# Fitting a nanobody to a greasy, helical surface

This site posed a familiar chemical problem: its helices and loops offered hydrophobic side chains mixed with polar backbone groups. A binder had to cover the former without leaving the latter buried and short of hydrogen bonds. The target was a reverse transcriptase zinc-binding domain-containing protein from Digitaria exilis, possibly just one domain of it.

Target sequence: MHLLFSCPFAQACWIYLGVLWDLSLHFDIMILRVRESFGSIIFREVIIMAMWSIWTHRNSIIFDGGSLSFMLWRRSFIEGMNSVILRVKPIMKDKINLWLSSLL

Starting nanobody: QVQLVQSGGGLVQAGGSLRLSCAASVRIYILPRMGWYRQAPGKQRELVADIRVTGRTIYADSGKGRFTISRDNAKNTVYLQMNRLKPEDTAVYYCHAVWGIITRREAWGQGTQVTVSS

The two are predicted to dock like this:
């Protein structure tokens, strides 16, 4: 779906996350390529949270009359990731938390 | 996917000033960390200054009080203002960006020579 991948807002979100989509490929192959390069056991949960937060942010603009905001999206995504982090092994939680704090 | 293009640098007398520029191929407000490193001949690359998307700055002791890092989101550029330059500041200076909250990514600029003569 182009809304989740190719629009300028979505592209900024994926760049920030460090996820590179090859939109010239079939969707199944796109997902496999990112999963292979991702190398994390929480890939599915992270990608779903990213797509969900992009989708809901864009939908809130359409229905609520606001404007796209990378900073508001980032805050929502980080809050969602804190929920995901509660379900991962302690060593992975520590790495993700240190990585998040080092970027802010 | 992210490219960094540096400008500035060159030869300057001790006590002089230079401003280094680093332009990014994407909007810099999506790059959480940008900064400058330097490498003198025979030495390891070392941090000079770092600026976060929040505006927080970190300076190495060697340039503290003389160097200022800044972001200009409108020009998509990070600057390093270097004042009161000393011969020991002579090095190749590299722009650096770190992003990718899920998968760490980084990019380096091409490097620019700064030479401070006595």
């Amino acid at each position: 779906m182009h809304l989740l991948f190719s629009c300028p807002f979505a592209q900024a979100c994926w760049i920030y996350l460090g996820v590179l989509w090859d939109l010239s490929l079939h969707f199944d192959i796109m997902i496999l390529r990112v999963r292979e390069s991702f190398g994390s056991i929480i890939f599915r949960e992270v990608i779903i949270m990213a797509m969900w937060s992009i989708w809901t942010h864009r939908n809130s603009i359409i229905f609520d009359g606001g404007s796209l905001s990378f900073m508001l999206w980032r805050r929502s995504f980080i809050e969602g990731m804190n929920s995901v982090i509660l379900r991962v092994k302690p060593i992975m939680k520590d790495k993700i938390n240190l990585w998040l704090s080092s970027l802010l | 996917q992210v490219q960094l293009v540096q400008s500035g640098g060159g030869l300057v007398q001790a006590g002089g000033s230079l401003r280094l520029s680093c332009a990014a191929s994407v909007r810099i407000y999506i790059l959480p960390r940008m900064g400058w490193y330097r490498q003198a001949p025979g030495k390891q690359r070392e941090l000079v200054a770092d600026i976060r998307v929040t505006g927080r700055t970190i300076y190495a002791d060697s340039g503290k009080g003389r160097f200022t890092i800044s972001r200009d989101n409108a020009k998509n550029t990070v600057y390093l203002q270097m004042n009161r330059l000393k011969p020991e500041d002579t090095a190749v200076y590299y722009c650096h960006a770190v992003w990718g909250i899920i998968t760490r990514r980084e990019a380096w600029g091409q490097g620019t020579q700064v030479t401070v003569s006595s």

All structures and binding changes here were computed, and none was measured. Numbering runs sequentially along each chain, without an antibody scheme. Each mutant was built on and compared with the working design, meaning the best so far, and was kept only if predicted to bind better.

## 1. Binder Ile102 and Arg105

The first mutant had phenylalanine in place of Ile102 and lysine in place of Arg105, both in CDR3. Ile102 had touched target Leu17, Val19, Phe38 and Val46, with a backbone hydrogen bond to Leu17. Arg105 had lain against target Gly18 and Leu20, hydrogen-bonding to the Gly18 backbone.

Predicted binding was about the same. Phenylalanine kept only Phe38 and Val46, and lysine only touched Gly18. The contacts did not explain why losing both hydrogen bonds cost so little.

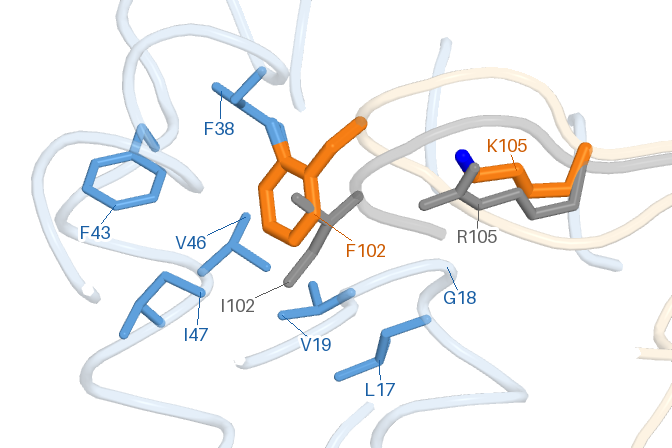
Phe102 and Lys105 near target Gly18, Phe38 and Val46, with the old binder overlaid on the new pose (old side chains gray, new orange, target residues blue). Each close-up shows one of several predicted models, with close polar atoms joined by dashes; the text goes by what most predictions agree on, which may be fewer bonds.

## 2. Binder Gly100 and Arg105

Next came serine in place of Gly100 and histidine in place of Arg105. The glycine had made a backbone hydrogen bond with target Tyr16, beside the arginine's partner, Gly18.

The pair was predicted to bind worse. No reliable pose emerged, and neither mutation could be blamed individually.

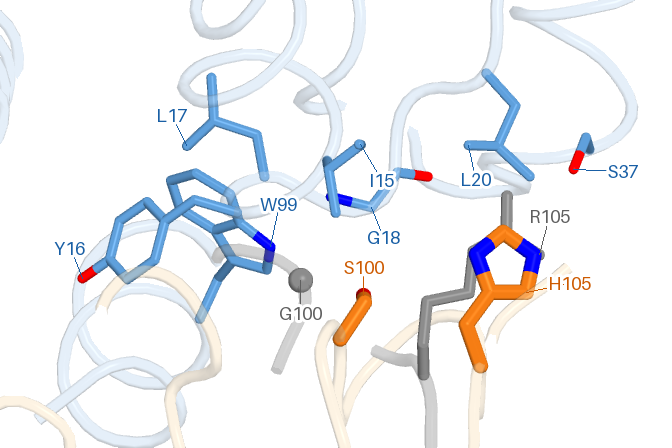
Ser100 and His105 with target Tyr16, Gly18 and Leu20.

## 3. Binder Thr54

CDR2 received leucine in place of Thr54, which had no consistent target contact.

This made no real difference to predicted binding. Leucine only grazed target Arg74, probably burying too little surface to matter.

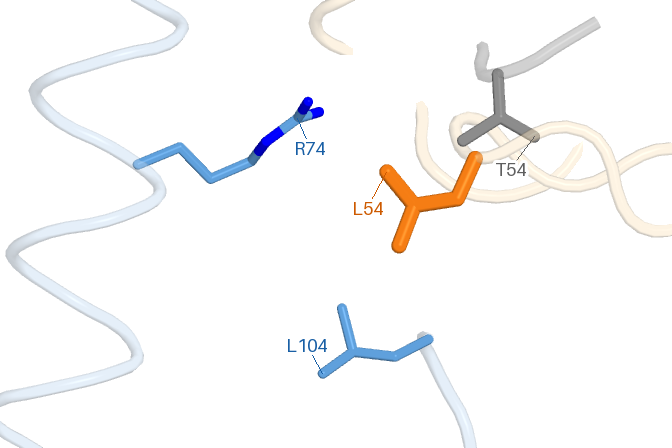
Leu54 with target Arg74 and Leu104.

## 4. Binder Ile101

This mutant carried alanine in place of Ile101. The isoleucine had packed against target Tyr16, Leu17, Phe77, Trp99 and Leu103, while its backbone hydrogen-bonded to Tyr16, Leu17 and Trp99.

It was predicted to bind far better and became the working design. Alanine kept those hydrogen bonds but packed only on Tyr16 and Leu17, and binder Ile30 gained contact with Tyr16. Isoleucine's extra contacts may have reflected crowding, with a methyl group letting the backbone sit more comfortably.

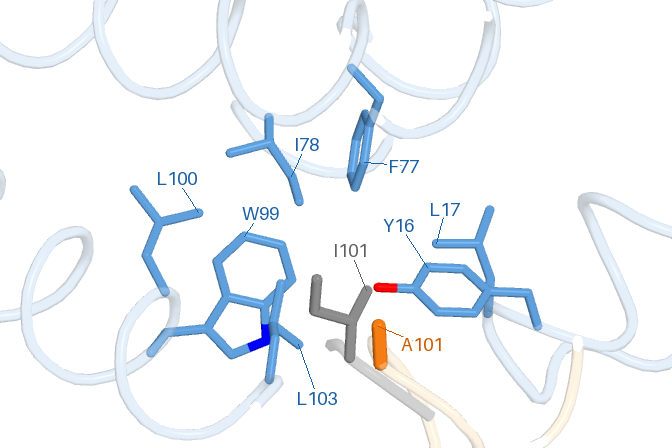
Ala101 among target Tyr16, Leu17, Phe77 and Trp99.

## 5. Binder Trp99

Here CDR3 had phenylalanine in place of Trp99. The binder's tryptophan had rested on target Ile15 and hydrogen-bonded to its backbone.

The mutant was predicted to bind far worse, and its placement was uncertain. Phenylalanine is aromatic but lacks the indole NH, so losing that donor was a plausible cause.

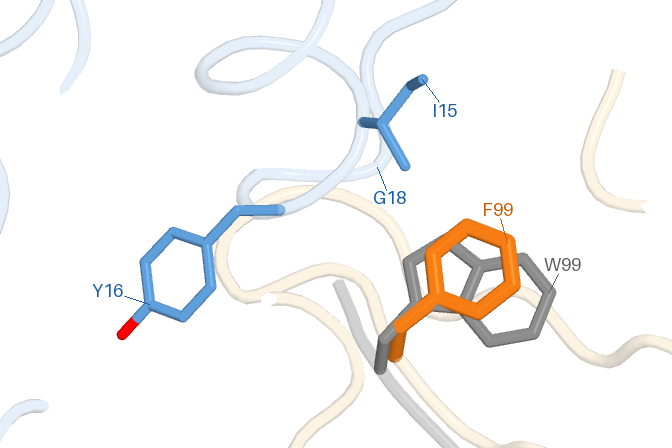
Phe99 beside target Ile15, Tyr16 and Gly18.

## 6. Binder Gly100

Arginine went in place of Gly100, whose backbone had paired with target Tyr16.

Predicted binding became far worse, with no dependable pose. Such a close backbone approach may have left no room for a long, charged side chain.

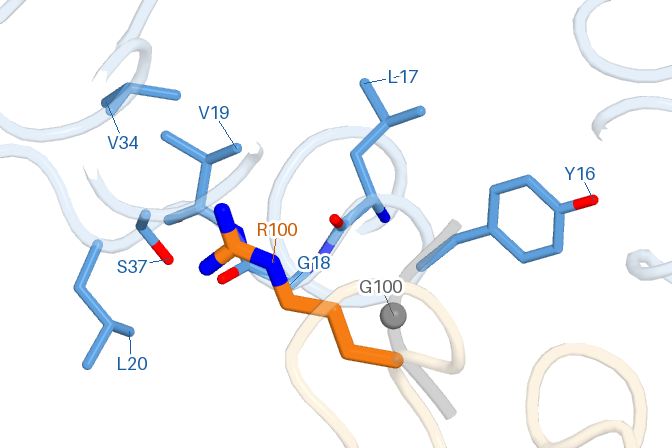
Arg100, overlaid on the earlier design's pose, near target Tyr16, Leu17 and Gly18.

## 7. Binder Ala101

The mutation was phenylalanine in place of Ala101, which had packed on target Tyr16 and Leu17.

It was predicted to bind worse. The backbone hydrogen bonds survived, and the ring added packing against target Trp99 and Leu104. As with isoleucine, touching more did not help, suggesting that bulk strained the fit.

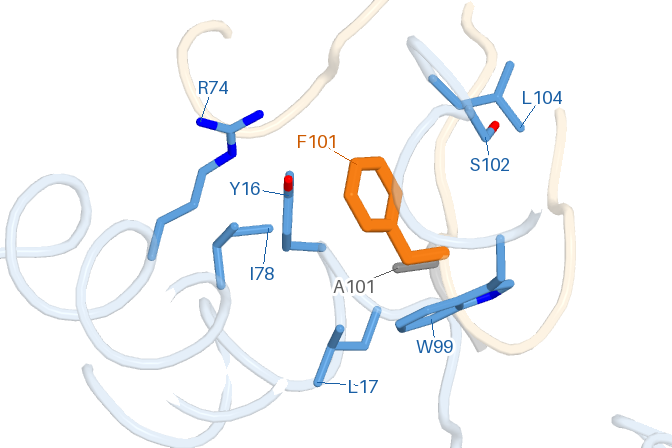
Phe101 with target Tyr16, Leu17, Trp99 and Leu104.

## 8. Binder Gly100

This time tyrosine stood in place of Gly100, the backbone partner of target Tyr16.

The model predicted far worse binding and could not settle on a pose. Since a neutral ring failed as arginine had, size or the loss of glycine's backbone flexibility seemed likelier causes than charge.

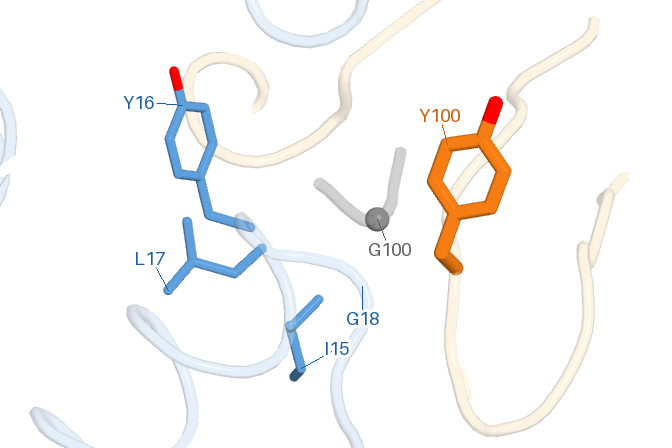
Tyr100 near target Ile15, Tyr16 and Leu17.

## 9. Binder Pro32

CDR1 took serine in place of Pro32, which had leaned on target Tyr16.

Binding was predicted to be essentially unchanged. Serine made no lasting contact, implying that proline's packing contributed little.

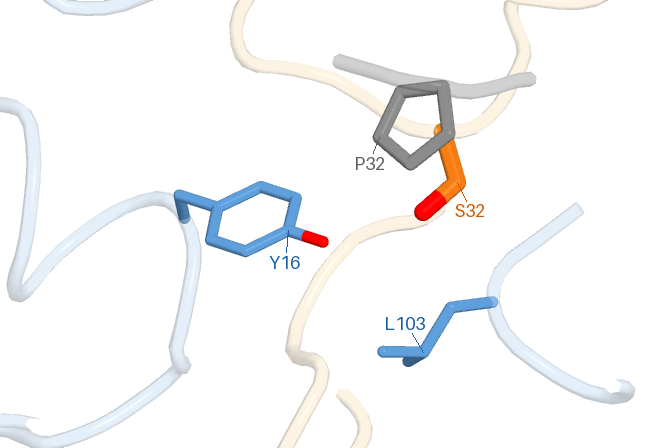
Ser32 with target Tyr16 and Leu103.

## 10. Binder Ile30

The mutant had valine in place of Ile30, a CDR1 residue nestled against target Ala12, Ile15, Tyr16 and Phe70.

It was predicted to bind better and was carried forward. Valine kept all those partners. Binder Pro32 gained contact with target Leu104, while binder Arg52 lost a hydrogen bond to that residue's backbone. Being one carbon smaller, valine perhaps fitted the hydrophobic patch more neatly.

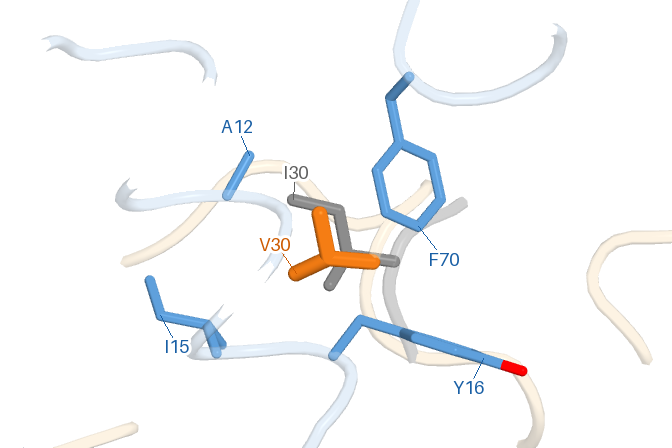
Val30 against target Ala12, Ile15, Tyr16 and Phe70.

## 11. Binder Tyr29

Next door, valine went in place of Tyr29, which had packed on target Phe70.

Predicted binding held about level. Valine touched target Phe70 and Met71, so a small hydrophobic group apparently served as well as a ring.

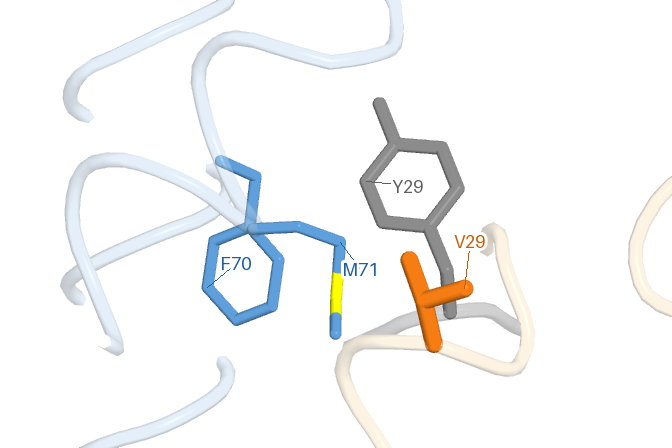
Val29 beside target Phe70 and Met71.

## 12. Binder Val98 and Arg105

This mutant combined glutamate in place of Val98 with proline in place of Arg105. Valine had touched target Leu104, and arginine had packed and hydrogen-bonded at target Gly18.

Together they were predicted to bind far worse. Neither new residue held a contact, the pose shifted, and binder Trp99 lost its hydrogen bond to target Ile15, although new contacts formed elsewhere. A charge beside leucine, a proline constraining the loop, or both could have been responsible.

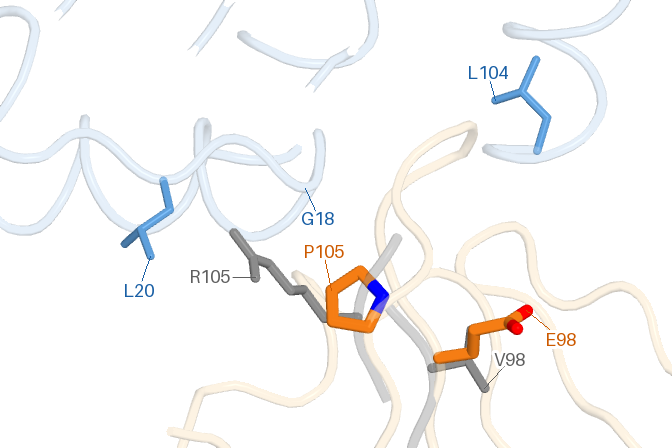
Glu98 and Pro105 with target Gly18, Leu20 and Leu104.

## 13. Binder Tyr29 and Ile102

The mutations were methionine in place of Tyr29 and tryptophan in place of Ile102. Tyrosine had contacted target Phe70, and isoleucine had sat among target Leu17, Val19, Phe38 and Val46.

Far worse binding was predicted, without a trustworthy pose. Position 29 had tolerated valine, so an oversized tryptophan was the likelier culprit, though it was never tested alone.

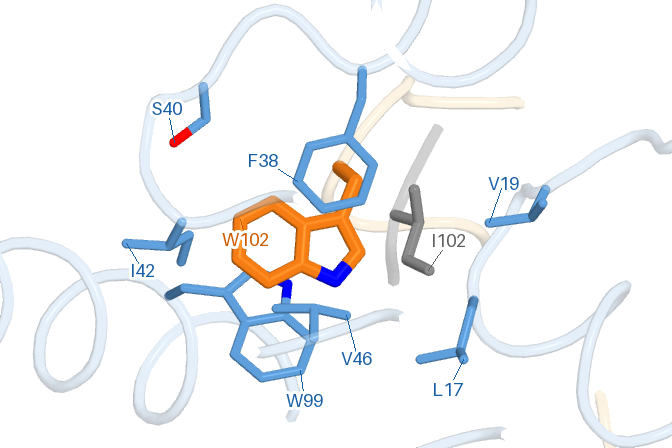
Trp102 near target Leu17, Val19, Phe38 and Val46.

## 14. Binder Gly100 and Arg105

Lysine in place of Gly100 was paired with tyrosine in place of Arg105. The originals had hydrogen-bonded to the backbone of target Tyr16 and Gly18, respectively.

This mutant was predicted to bind far worse and had no well-defined pose. Given the single mutants at position 100, losing glycine may have been enough, leaving tyrosine's effect unknown.

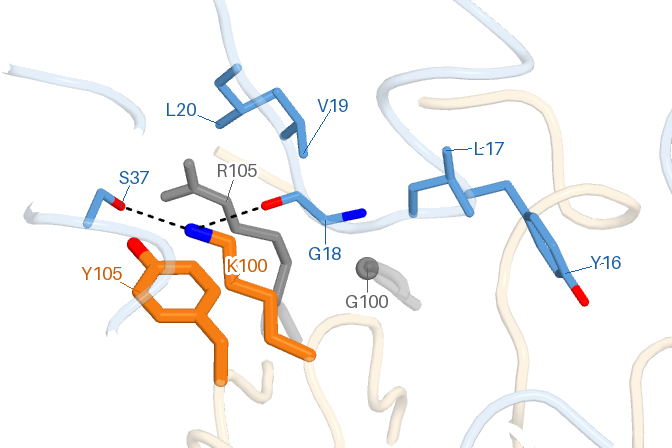
Lys100 and Tyr105 with target Tyr16, Gly18 and Leu20.

## 15. Binder Tyr29 and Gly100

Here the binder had tryptophan in place of Tyr29, which had touched target Phe70, and leucine in place of Gly100, which had bonded to target Tyr16.

Again the prediction was far worse binding, with the placement unresolved. That fitted a need for glycine, but tryptophan could also have contributed.

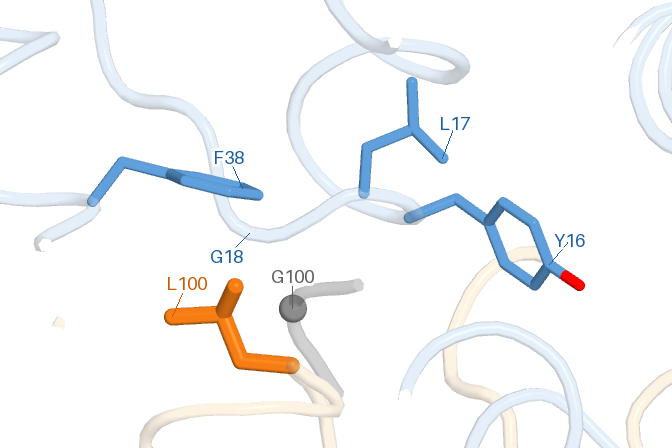
Leu100 near target Tyr16, Leu17 and Gly18.

## 16. Binder Trp99

Valine went in place of Trp99, the binder residue that had packed and hydrogen-bonded at target Ile15.

It was predicted to bind worse. Valine found no stable partner, and binder Gly100 lost its bond to target Tyr16, while binder Val53 picked up target Tyr16, Phe70 and Arg74. Like phenylalanine, valine has no side-chain donor, suggesting that the indole helped hold CDR3 in position.

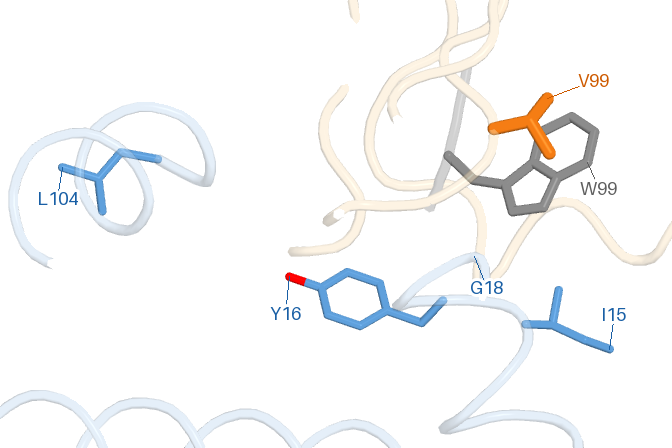
Val99 with target Ile15, Tyr16 and Gly18.

## 17. Binder Thr54 and Ile58

CDR2 received glycine in place of Thr54 and asparagine in place of Ile58. Neither original had touched the target consistently.

The pair was predicted to bind better and became the working design. Neither new residue made a steady contact, although binder Tyr29 now reached target Gly66. The effect was presumably indirect and could not be assigned to either mutation.

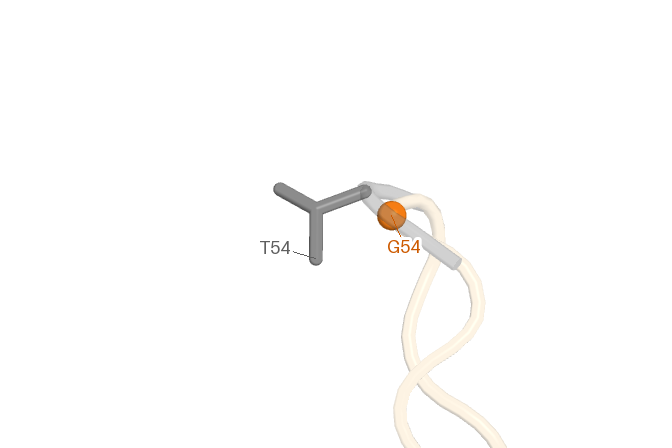
Gly54, with no target residue close enough to draw.

## 18. Binder Arg104

This mutant had asparagine in place of Arg104, a CDR3 residue that had only brushed target Leu104.

It was predicted to bind far worse, and no convincing pose remained. So slight a contact did not explain the loss; arginine may have supported the loop's shape.

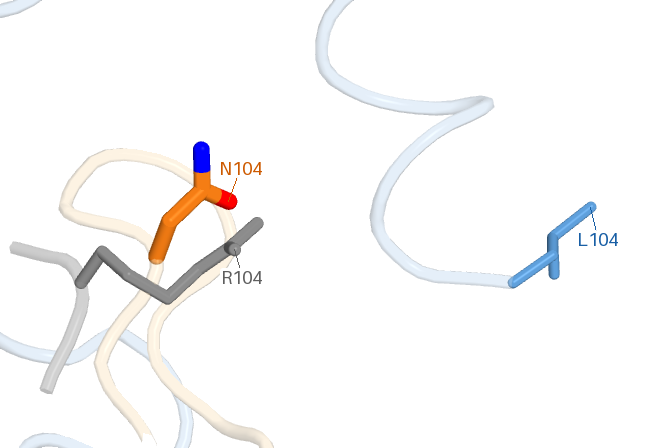
Asn104 with target Leu104.

## 19. Binder Ala101

Tyrosine went in place of Ala101, which had packed on target Tyr16 and Leu17 and made backbone hydrogen bonds to both and to target Trp99.

Predicted binding was far worse, with the pose in doubt. Tyrosine probably crowded the site as isoleucine and phenylalanine seemed to, while adding a hydroxyl that would be costly to bury.

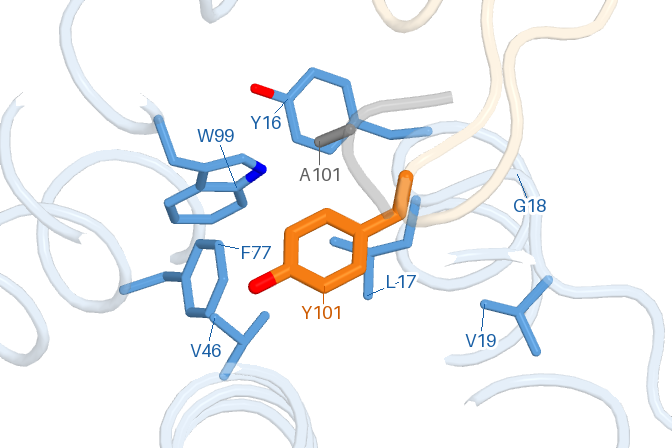
Tyr101, overlaid on the earlier design's pose, near target Tyr16, Leu17 and Trp99.

## What the predictions favored

The best design was mutant 17, carrying Val30, Gly54, Asn58 and Ala101. It was predicted to bind far better than the start, with a confidently modelled interface.

Final nanobody: QVQLVQSGGGLVQAGGSLRLSCAASVRIYVLPRMGWYRQAPGKQRELVADIRVGGRTNYADSGKGRFTISRDNAKNTVYLQMNRLKPEDTAVYYCHAVWGAITRREAWGQGTQVTVSS

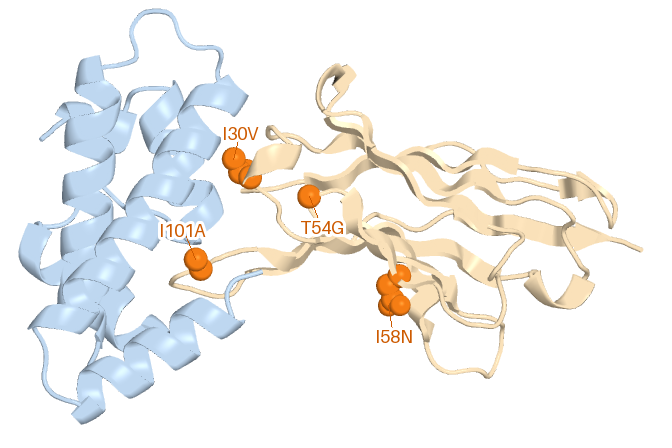
The final complex, target pale blue and binder pale orange, with side chains that differ from the start as orange spheres.

The predictions favored a CDR3 lying close along target Ile15 to Gly18, with binder residues 100 to 103 hydrogen-bonding backbone to backbone. That arrangement preferred tryptophan at binder position 99 to reach the target's Ile15 backbone, glycine at 100 and alanine at 101. Binder Ile102 covered the hydrophobic patch of target Leu17, Val19, Phe38 and Val46. Phenylalanine there was tolerated alongside lysine in place of Arg105, the binder's contact with target Gly18.

In CDR1, the model favored compact, hydrophobic valine at position 30, against target Ala12, Ile15, Tyr16 and Phe70, while positions 29 and 32 each accepted a substitution. The CDR2 pair Gly54 and Asn58 and the binder's Arg104 were worth keeping despite little or no contact. The clearest things to avoid were any side chain at 100, bulk at 101 and loss of the indole at 99, with glutamate at 98 plus proline at 105 also disfavored.